# Reading a Nanobody Interface, One Replacement at a Time

The target is the copper resistance protein from *Helicobacter marmotae*, and the binder is a nanobody.

Target sequence: MCMAFSLSYGFEKVITNKDDFEITLSSPKNFTSGHNSFEVSIKKDHALIKAEGLKVSFIMPEMPGMPKMTENAQLEAKDTKFLGQVSLPHGGTWQIRISFMYQGGEQRARSSIDF

Starting binder sequence: EVQLVESGGGLVQPGGSLRLSCAASGRTSGIIYQAWFRQAPGQEREFVAGIYVAGGITLYADSVRGRFTNSRDNSKNTLYLQMNSLRAEDTAVYYCAAVALLKPGKNDEKYPQIYWGQGTLVTVSS

The two are predicted to dock like this:
């Protein structure tokens, strides 16, 4: 009996920054408090590119009664994609800050995740 | 723009209860966090309770933990504060606050904005 392929992702976010880089963040599971895994890929002109110095940070902005929090993801390059790991102490809306270098220029993108 | 209107304040005996409401209107879809603060005469405004819209995680100042319950009806964009076992030291003007992430552009950028209500007076007196 063949195993049927099924949808096995929790989320996929596609972000286009001001320089038309297309950044895709995805995970097979929705995020929870604690440890989370995700994948990043980047396209320019519809082609996957290899970015240098990729950083992904999860930020809870300062709020009344709550100080700002920043959790930096651990990233491992794998071919043209990056595998990321991050531990988040609680749910809420986390801002996502992405930066990388491409051909000597810095690129940035922003997103958010709710859980 | 987000507008916040508190209600439910009043005069109550020690040991009594009150329920405060904070109705949000305007561009409410971006609200990610709401909180209650209070300010007694001659005192600085102090944090009472907070709640994240996503996940519903609540936070309390030590002085109110176990006596106050912060909750939110997300469908009505209304924040509540159930205050039980009230004490004279709870006398204050209670303010609602909201933090919204507003998305002004195409690239999923969002900026936090903080909004405050006008306050509602709670007096705990025998």
């Amino acid at each position: 009996m063949c195993m049927a392929f099924s949808l096995s992702y929790g989320f996929e976010k596609v972000i286009t920054n001001k320089d038309d880089f297309e950044i895709t963040l995805s995970s097979p599971k929705n995020f929870t408090s604690g440890h989370n895994s995700f994948e990043v890929s980047i396209k320019k002109d519809h082609a996957l590119i290899k970015a240098e110095g990729l950083k992904v940070s999860f930020i809870m902005p300062e709020m009344p009664g709550m100080p700002k929090m920043t959790e930096n993801a651990q990233l491992e390059a794998k071919d043209t994609k990056f595998l990321g790991q991050v531990s988040l102490p609680h749910g809420g809306t986390w801002q996502i800050r992405i930066s990388f270098m491409y051909q000597g220029g810095e690129q940035r993108a922003r997103s958010s995740i709710d859980f | 723009e987000v507008q916040l209107v508190e209600s439910g304040g009043g005069l109550v005996q020690p040991g009594g209860s009150l329920r405060l409401s904070c109705a949000a209107s305007g561009r409410t879809s971006g609200i990610i966090y709401q909180a209650w603060f209070r300010q007694a005469p001659g005192q600085e405004r102090e944090f009472v309770a907070g709640i994240y819209v996503a996940g519903g995680i609540t936070l309390y100042a030590d002085s109110v933990r176990g006596r106050f319950t912060n909750s939110r009806d997300n469908s009505k964009n209304t924040l509540y504060l159930q205050m039980n076992s009230l004490r004279a030291e709870d006398t204050a003007v209670y303010y609602c606050a909201a933090v919204a992430l507003l998305k002004p552009g195409k690239n999923d950028e969002k900026y936090p904005q903080i909004y405050w209500g006008q306050g509602t007076l709670v007096t705990v007196s025998s």

Structures and binding changes alike are computed, not measured: each change reflects how a structure prediction model judges the modelled interface. Residues are numbered sequentially along each chain.

## CDR1 and CDR3

The first variant carries two replacements, alanine 35 to phenylalanine in CDR1 and aspartate 108 to asparagine in CDR3. In the reference, here the starting design, Ala35 only grazes the target's Pro64, and Asp108 makes slight contact with the target's Ser111 and Ser112.

The pair is predicted to diminish binding, so the reference stays as it was. The model does not settle on a trustworthy placement for this variant, so its new contacts cannot be read. Phenylalanine is far bulkier than alanine and may crowd its surroundings, but the two replacements cannot be separated.

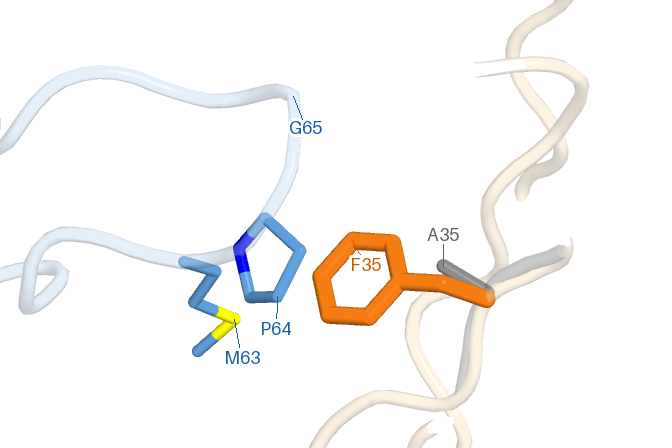
Alanine 35 to phenylalanine, laid onto the earlier design's pose, with the old side chain in gray, the new one in orange and the target's Met63, Pro64 and Gly65 in blue. The close-ups each come from a single predicted structure, whose polar contacts are dashed; the description keeps to bonds found in a majority of the models.

The next variant changes two CDR3 positions, glycine 105 to serine and isoleucine 114 to threonine. Neither old residue holds a lasting contact with the target.

The modelled interaction gets much stronger, and this variant becomes the new reference. Thr114 now rests against the target's Pro64, as does the binder's Trp116, while Ser105 still touches nothing on the target. Threonine is smaller than isoleucine, which may let this stretch sit closer to Pro64. Even so, the gain belongs to the pair, since neither replacement is tested alone here.

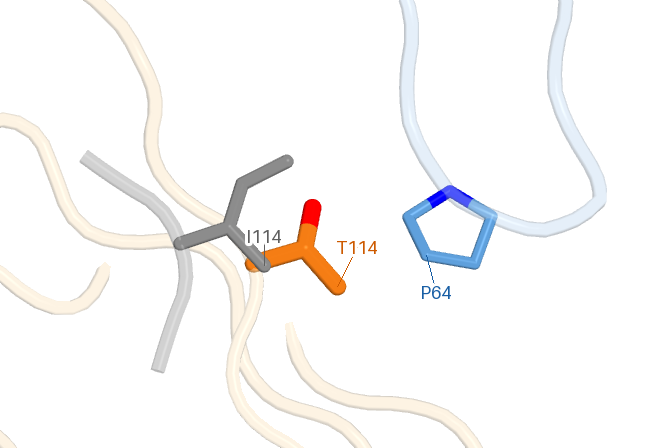
Isoleucine 114 to threonine, with the target's Pro64.

Now alanine 35 is replaced again, this time by glycine, together with leucine 101 to tyrosine in CDR3. Ala35 has its light touch on the target's Pro64, and Leu101 brushes the target's Thr93 and Gln95.

This combination is predicted to diminish binding severely, and the reference is kept. Tyr101 actually gains contact: it lies against Thr93 and its side chain hydrogen-bonds to that residue's backbone. Gly35 touches nothing on the target. Elsewhere, the binder's Phe37 picks up the target's Gly65, while Ala54 loses the target's Asp114. These contacts do not explain so large a drop.

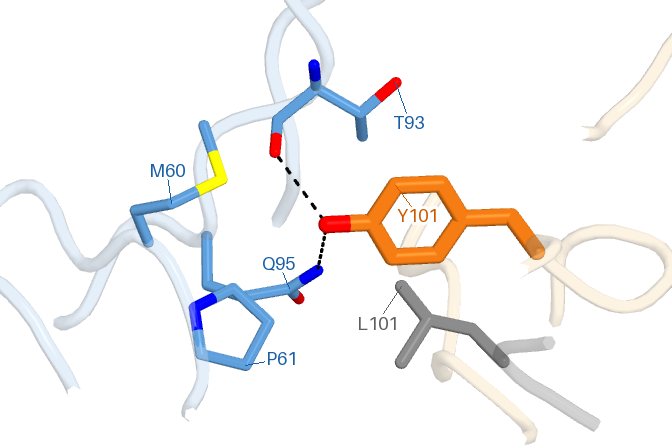
Leucine 101 to tyrosine, with the target's Met60, Pro61, Thr93 and Gln95.

A single replacement follows in CDR1: tyrosine 33 to aspartate. Tyr33 sits among the target's Met63, Pro64 and Met66, and its side chain hydrogen-bonds to the backbone of Pro64.

Predicted binding falls sharply, and the reference does not change. Asp33 keeps only faint contact with the target's Pro61, Glu62 and Met63, and the whole binder settles differently. Ile32 loses Met63 and Thr93, Tyr52 loses Gly92, and the binder's Asn107 finds new partners in the target's Ile15, Thr16 and Ser111. A likely reason is that a small, charged side chain cannot replace a large aromatic one beside methionines and a proline.

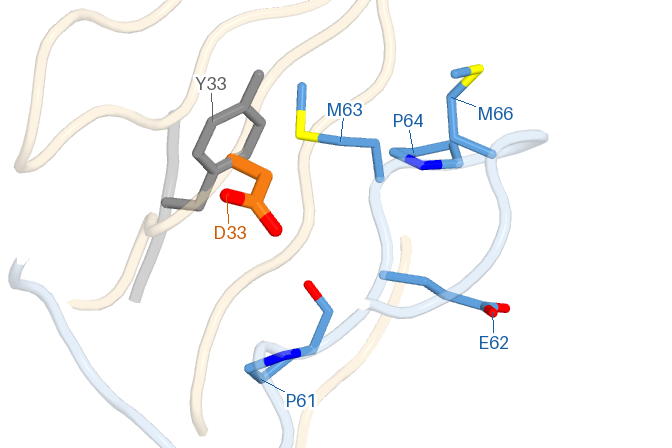
Tyrosine 33 to aspartate, with the target's Pro61, Glu62, Met63, Pro64 and Met66.

In CDR3, lysine 110 to asparagine is tried alone. Lys110 makes only marginal contact with the target's Gln95.

The modelled interaction holds level, and the replacement is not carried forward. Asn110 has the same marginal contact with Gln95. The lysine's length and positive charge therefore seem to matter little here.

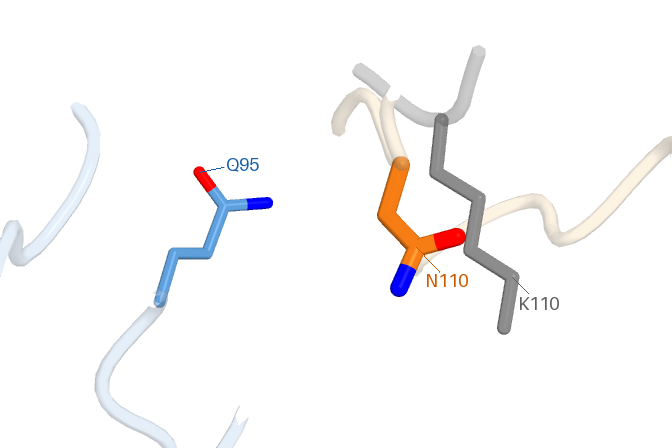
Lysine 110 to asparagine, with the target's Gln95.

## CDR2 over His90 and Gly92

Two CDR2 positions change together: tyrosine 52 to lysine and alanine 54 to tryptophan. Tyr52 covers the target's Met60, Met63, His90 and Gly92. Ala54 lies against the target's Gly92 and Asp114.

The variant is predicted to diminish binding, and the reference remains in place. Lys52 contacts Met66 and hydrogen-bonds to His90, but gives up Met60, Met63 and Gly92. Trp54 covers Gly91 and Gly92 and leaves Asp114. Further off, Leu101, Asp108 and Glu109 gain contacts with the target, while Ile32 loses Thr93, and Thr114 and Trp116 both lose Pro64. A charged lysine is probably a poor match for the methionines, though the tryptophan may share the blame.

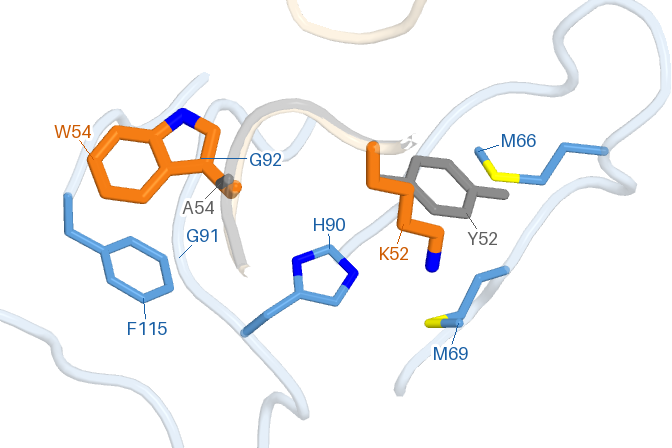
Tyrosine 52 to lysine and alanine 54 to tryptophan, with the old binder laid onto the new pose and the target's Met66, Met69, His90, Gly91, Gly92 and Phe115.

Another pair joins CDR1 to CDR2: isoleucine 32 to leucine and tyrosine 52 to arginine. Ile32 rests on the target's Met63 and Thr93, and Tyr52 has the methionine, histidine and glycine contacts just described.

Predicted binding drops heavily, leaving the reference unchanged. No reliable placement emerges, so there are no new contacts to interpret. Arginine's positive charge near Met60 and Met63 is a plausible cause. Isoleucine to leucine is the milder change, but it is not isolated.

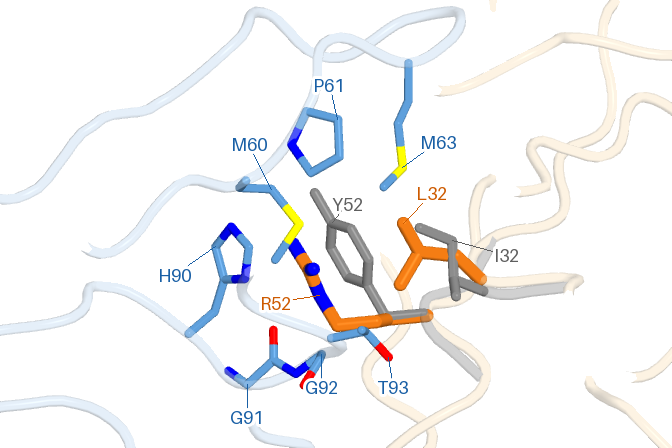
Tyrosine 52 to arginine and isoleucine 32 to leucine, laid onto the earlier design's pose, with the target's Met60, Pro61, Met63, His90, Gly91, Gly92 and Thr93.

The following variant combines glycine 55 to serine in CDR2 with threonine 114 to isoleucine in CDR3, which restores the starting residue at 114. Gly55 just reaches the target's Phe115, and Thr114 lies against the target's Pro64.

The modelled interaction gets much weaker, and both replacements are dropped. Again the model gives no dependable pose. Both new side chains are larger than the ones they replace, so crowding is a reasonable guess, but the two effects cannot be told apart.

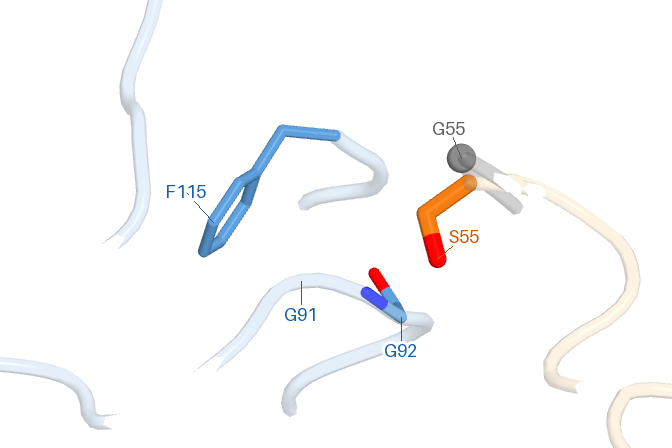
Glycine 55 to serine, laid onto the earlier design's pose, with the target's Gly91, Gly92 and Phe115.

Next, isoleucine 57 becomes phenylalanine, with nothing else altered. Ile57, in CDR2, makes only light contact with the target's Gly91.

This replacement is predicted to boost binding, and it joins the reference. Phe57 now lies against the target's His90. Its larger aromatic side chain probably offers that histidine a better surface than isoleucine does.

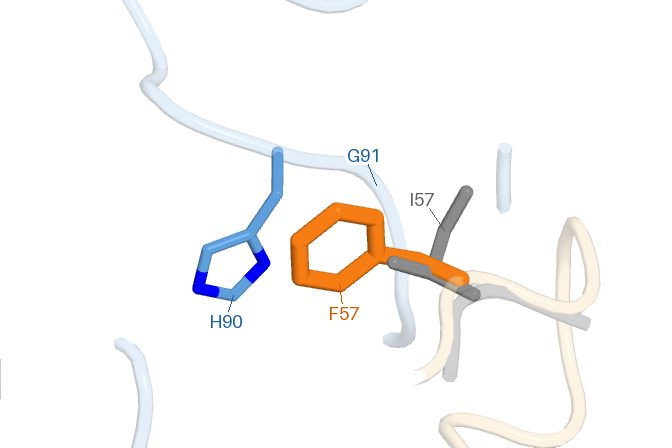
Isoleucine 57 to phenylalanine, with the target's His90 and Gly91.

Position 52 returns, now alone: tyrosine 52 to leucine. Tyr52 still contacts the target's Met60, Met63, His90 and Gly92.

The modelled interaction gets stronger, and leucine 52 is carried forward. Leu52 keeps Met60, His90 and Gly92, and exchanges Met63 for Met66. One contact is lost elsewhere, between the binder's Val99 and the target's Pro64. An uncharged, hydrophobic side chain plausibly suits this methionine-lined spot.

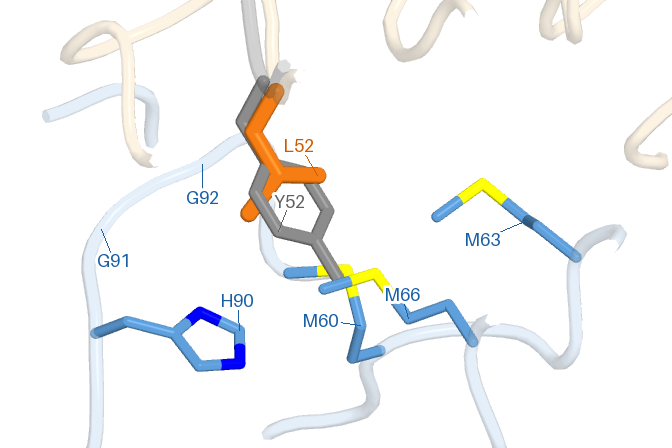
Tyrosine 52 to leucine, with the target's Met60, Met63, Met66, His90, Gly91 and Gly92.

Glycine 55 is then replaced by isoleucine, alone. Gly55 has only its slight contact with the target's Phe115.

Binding is predicted to diminish greatly, and the reference keeps its glycine. Ile55 does gain a contact, with the target's Gly91. Its neighbours lose more: Leu52 leaves Met60, and Ala54 loses both its packing on Gly92 and its backbone-to-backbone hydrogen bond with that residue. The added bulk probably pushes the loop out of place.

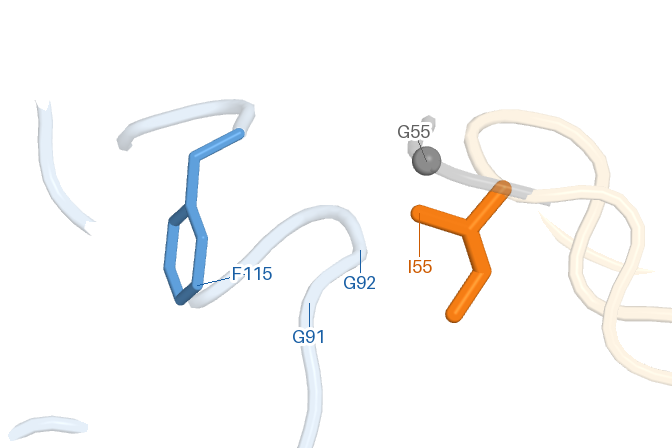
Glycine 55 to isoleucine, with the target's Gly91, Gly92 and Phe115.

## The three loops together

Threonine 114 to valine is a single replacement in CDR3. Thr114 rests on the target's Pro64.

Predicted binding is essentially unchanged, and threonine stays in the reference. Val114 makes the same contact. The two side chains are close in size, so the hydroxyl group appears to contribute little.

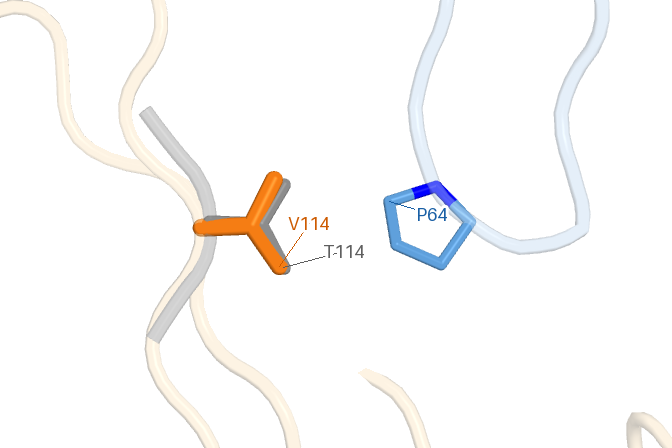
Threonine 114 to valine, with the target's Pro64.

Glycine 30 to serine in CDR1 is paired with leucine 101 to isoleucine in CDR3. Gly30 has no stable contact with the target, and Leu101 skims the target's Thr93 and Gln95.

The pair leaves the modelled interaction about where it was, and the reference stands. Ile101 settles on Gln95, but the binder's Glu109 loses its contact with the target's Arg110. Ser30 still meets nothing on the target. Gain and loss may cancel, though the contacts alone cannot show it.

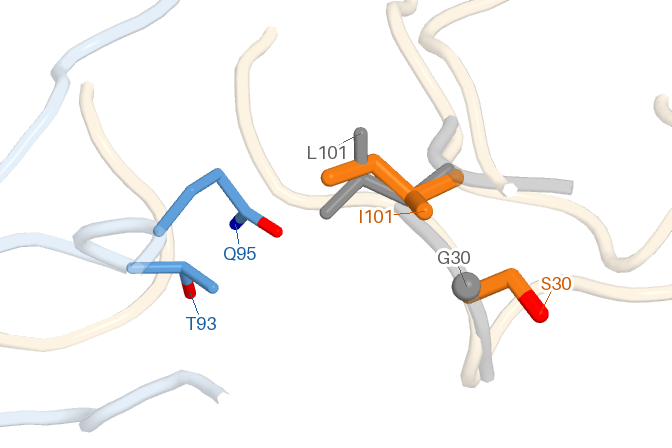
Leucine 101 to isoleucine and glycine 30 to serine, with the target's Thr93 and Gln95.

Two CDR2 replacements come together: alanine 54 to proline and phenylalanine 57 to tryptophan. Ala54 shares a backbone-to-backbone hydrogen bond with the target's Gly92 and lies against Gly92 and Asp114. Phe57 covers the target's His90.

This variant is predicted to diminish binding, and neither change is kept. Yet Pro54 retains every contact of Ala54 and adds the target's Phe115, while Trp57 remains on His90. The contacts do not account for the loss.

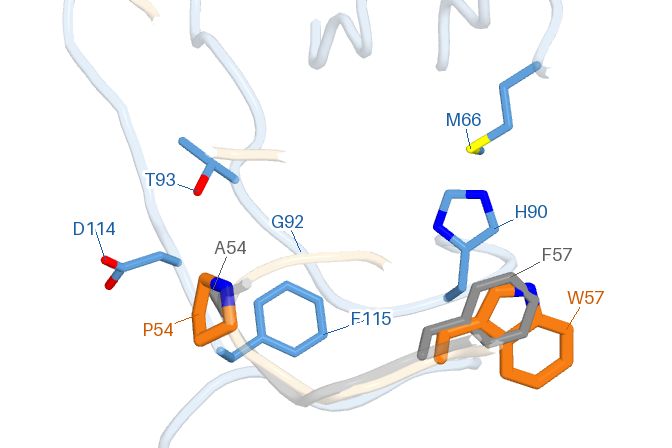
Alanine 54 to proline and phenylalanine 57 to tryptophan, with the target's Met66, His90, Gly92, Thr93, Asp114 and Phe115.

Tyrosine 33 to histidine now appears with valine 99 to phenylalanine. Tyr33 has its full set of partners, the target's Met63, Pro64 and Met66, plus the hydrogen bond to the backbone of Pro64. Val99, in CDR3, contacts Met63.

The modelled interaction gets far weaker, so the reference holds. His33 keeps Met63 and the hydrogen bond, but no longer packs against Pro64 or Met66. Phe99 spreads over Pro61, Met63 and Pro64, while Thr114 and Trp116 both lose Pro64. Histidine is smaller and more polar than tyrosine, which may explain part of the loss; the role of Phe99 stays open.

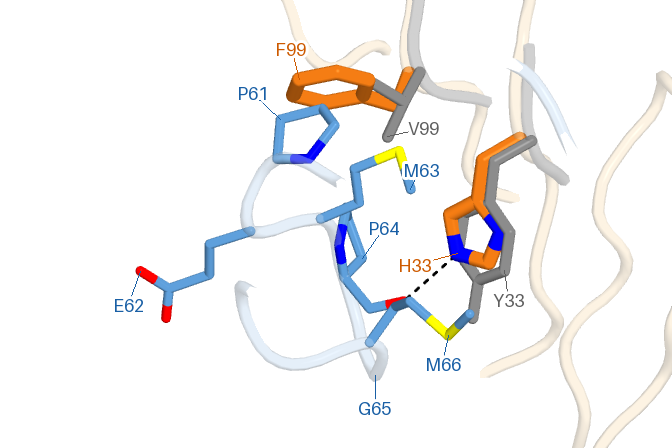
Tyrosine 33 to histidine and valine 99 to phenylalanine, with the target's Pro61, Glu62, Met63, Pro64, Gly65 and Met66.

The same CDR1 position is tested alone with tyrosine 33 to arginine. The old contacts are those of the previous variant's Tyr33.

Predicted binding falls by a large margin, and tyrosine remains. The model offers no pose firm enough to read. Arginine is long, but it brings a charge and no aromatic ring to a site lined by methionines and a proline, a likely handicap.

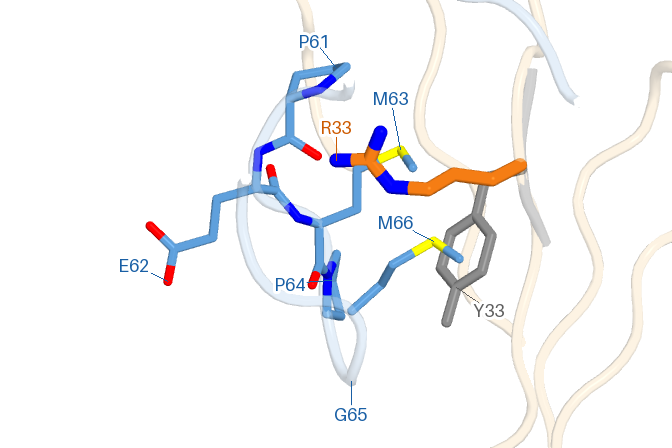
Tyrosine 33 to arginine, laid onto the earlier design's pose, with the target's Pro61, Glu62, Met63, Pro64, Gly65 and Met66.

Late in CDR3, proline 112 to valine is combined with glutamine 113 to threonine. Pro112 sits against the target's Pro61, and Gln113 has no lasting contact with the target.

The variant is predicted to bind about as well as the reference, which is retained. Val112 still covers Pro61, Thr113 remains without a partner, and Val99 gains the target's Pro64. Another compact hydrophobic side chain apparently serves at 112.

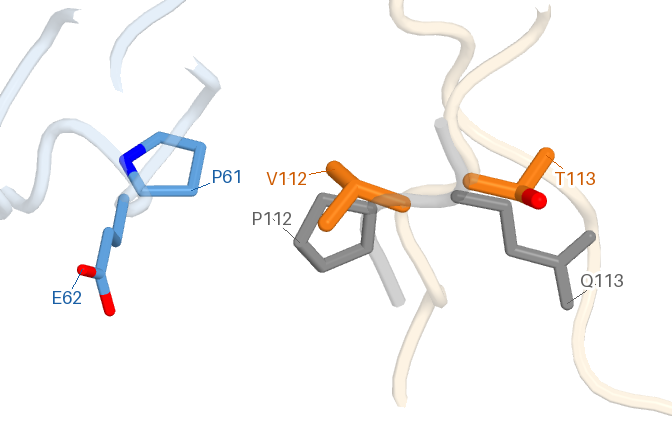
Proline 112 to valine and glutamine 113 to threonine, with the target's Pro61 and Glu62.

Proline 112 to valine comes up again, this time with alanine 54 to asparagine. Ala54 holds its backbone hydrogen bond to the target's Gly92 and its contacts with Gly92 and Asp114, and Pro112 lies on Pro61.

Together they are predicted to diminish binding, and the reference is unchanged. Asn54 keeps the old contacts and adds a hydrogen bond to the target's Thr93; Val112 stays on Pro61. The contacts do not explain the loss. Valine 112 was neutral alongside threonine 113, which points towards asparagine 54 without proving it.

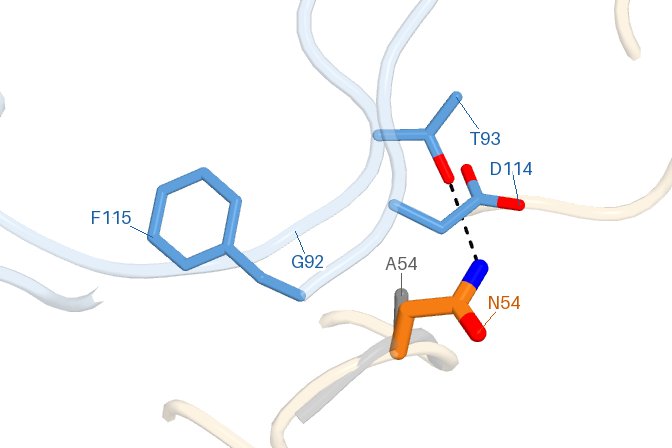
Alanine 54 to asparagine, with the target's Gly92, Thr93, Asp114 and Phe115.

## The resulting design

The best design overall is therefore the reference carrying leucine 52, phenylalanine 57, serine 105 and threonine 114. Its predicted binding is far stronger than that of the starting design.

Final binder sequence: EVQLVESGGGLVQPGGSLRLSCAASGRTSGIIYQAWFRQAPGQEREFVAGILVAGGFTLYADSVRGRFTNSRDNSKNTLYLQMNSLRAEDTAVYYCAAVALLKPSKNDEKYPQTYWGQGTLVTVSS

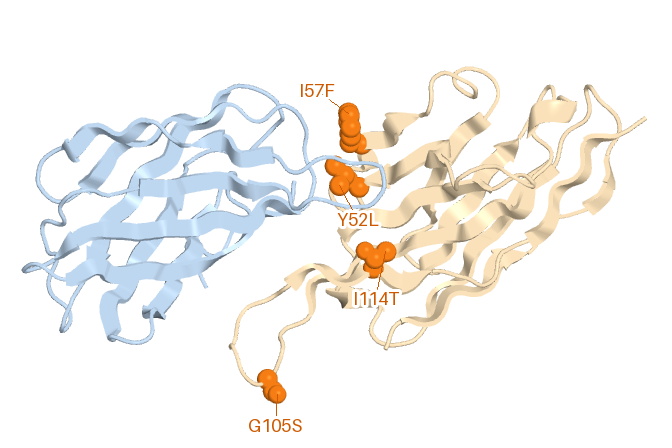
The whole final complex, with the target in pale blue, the binder in pale orange and the side chains that differ from the start as orange spheres.

## What this target wants from a binder

The predictions favor a hydrophobic, closely fitted surface over the target's Met60, Met63, Pro64 and Met66, extended by CDR2 across His90 and Gly92.

Position 33 calls for tyrosine. Aspartate and arginine each cause a large predicted loss alone, and histidine does so in company with phenylalanine 99. Position 52 favors leucine over tyrosine; lysine and arginine fare badly there, though always with a second replacement. At 57, phenylalanine beats isoleucine by covering His90, while tryptophan is untested alone.

Small residues matter where CDR2 meets Gly92. Glycine 55 is best left bare: isoleucine alone is very costly, and serine fails in a pair. Alanine 54 also looks worth keeping, although all three of its replacements came with partners. At 114, threonine and valine serve equally well against Pro64, while isoleucine looks unfavorable, with the doubt that both comparisons involved a second change.

Other positions are more forgiving. Asparagine is accepted at 110, and valine at 112 alongside threonine 113. Isoleucine at 101 is neutral alongside serine 30, but tyrosine there accompanies a large loss when alanine 35 becomes glycine. In the final model, Glu109 forms a salt bridge with the target's Arg110, a sensible pairing of charges to preserve, though it was never tested directly.

Above all, avoid charge at 33 and 52 and added bulk at 55. And do not judge a replacement by its new contacts alone: several variants gain some and are still predicted to bind less well.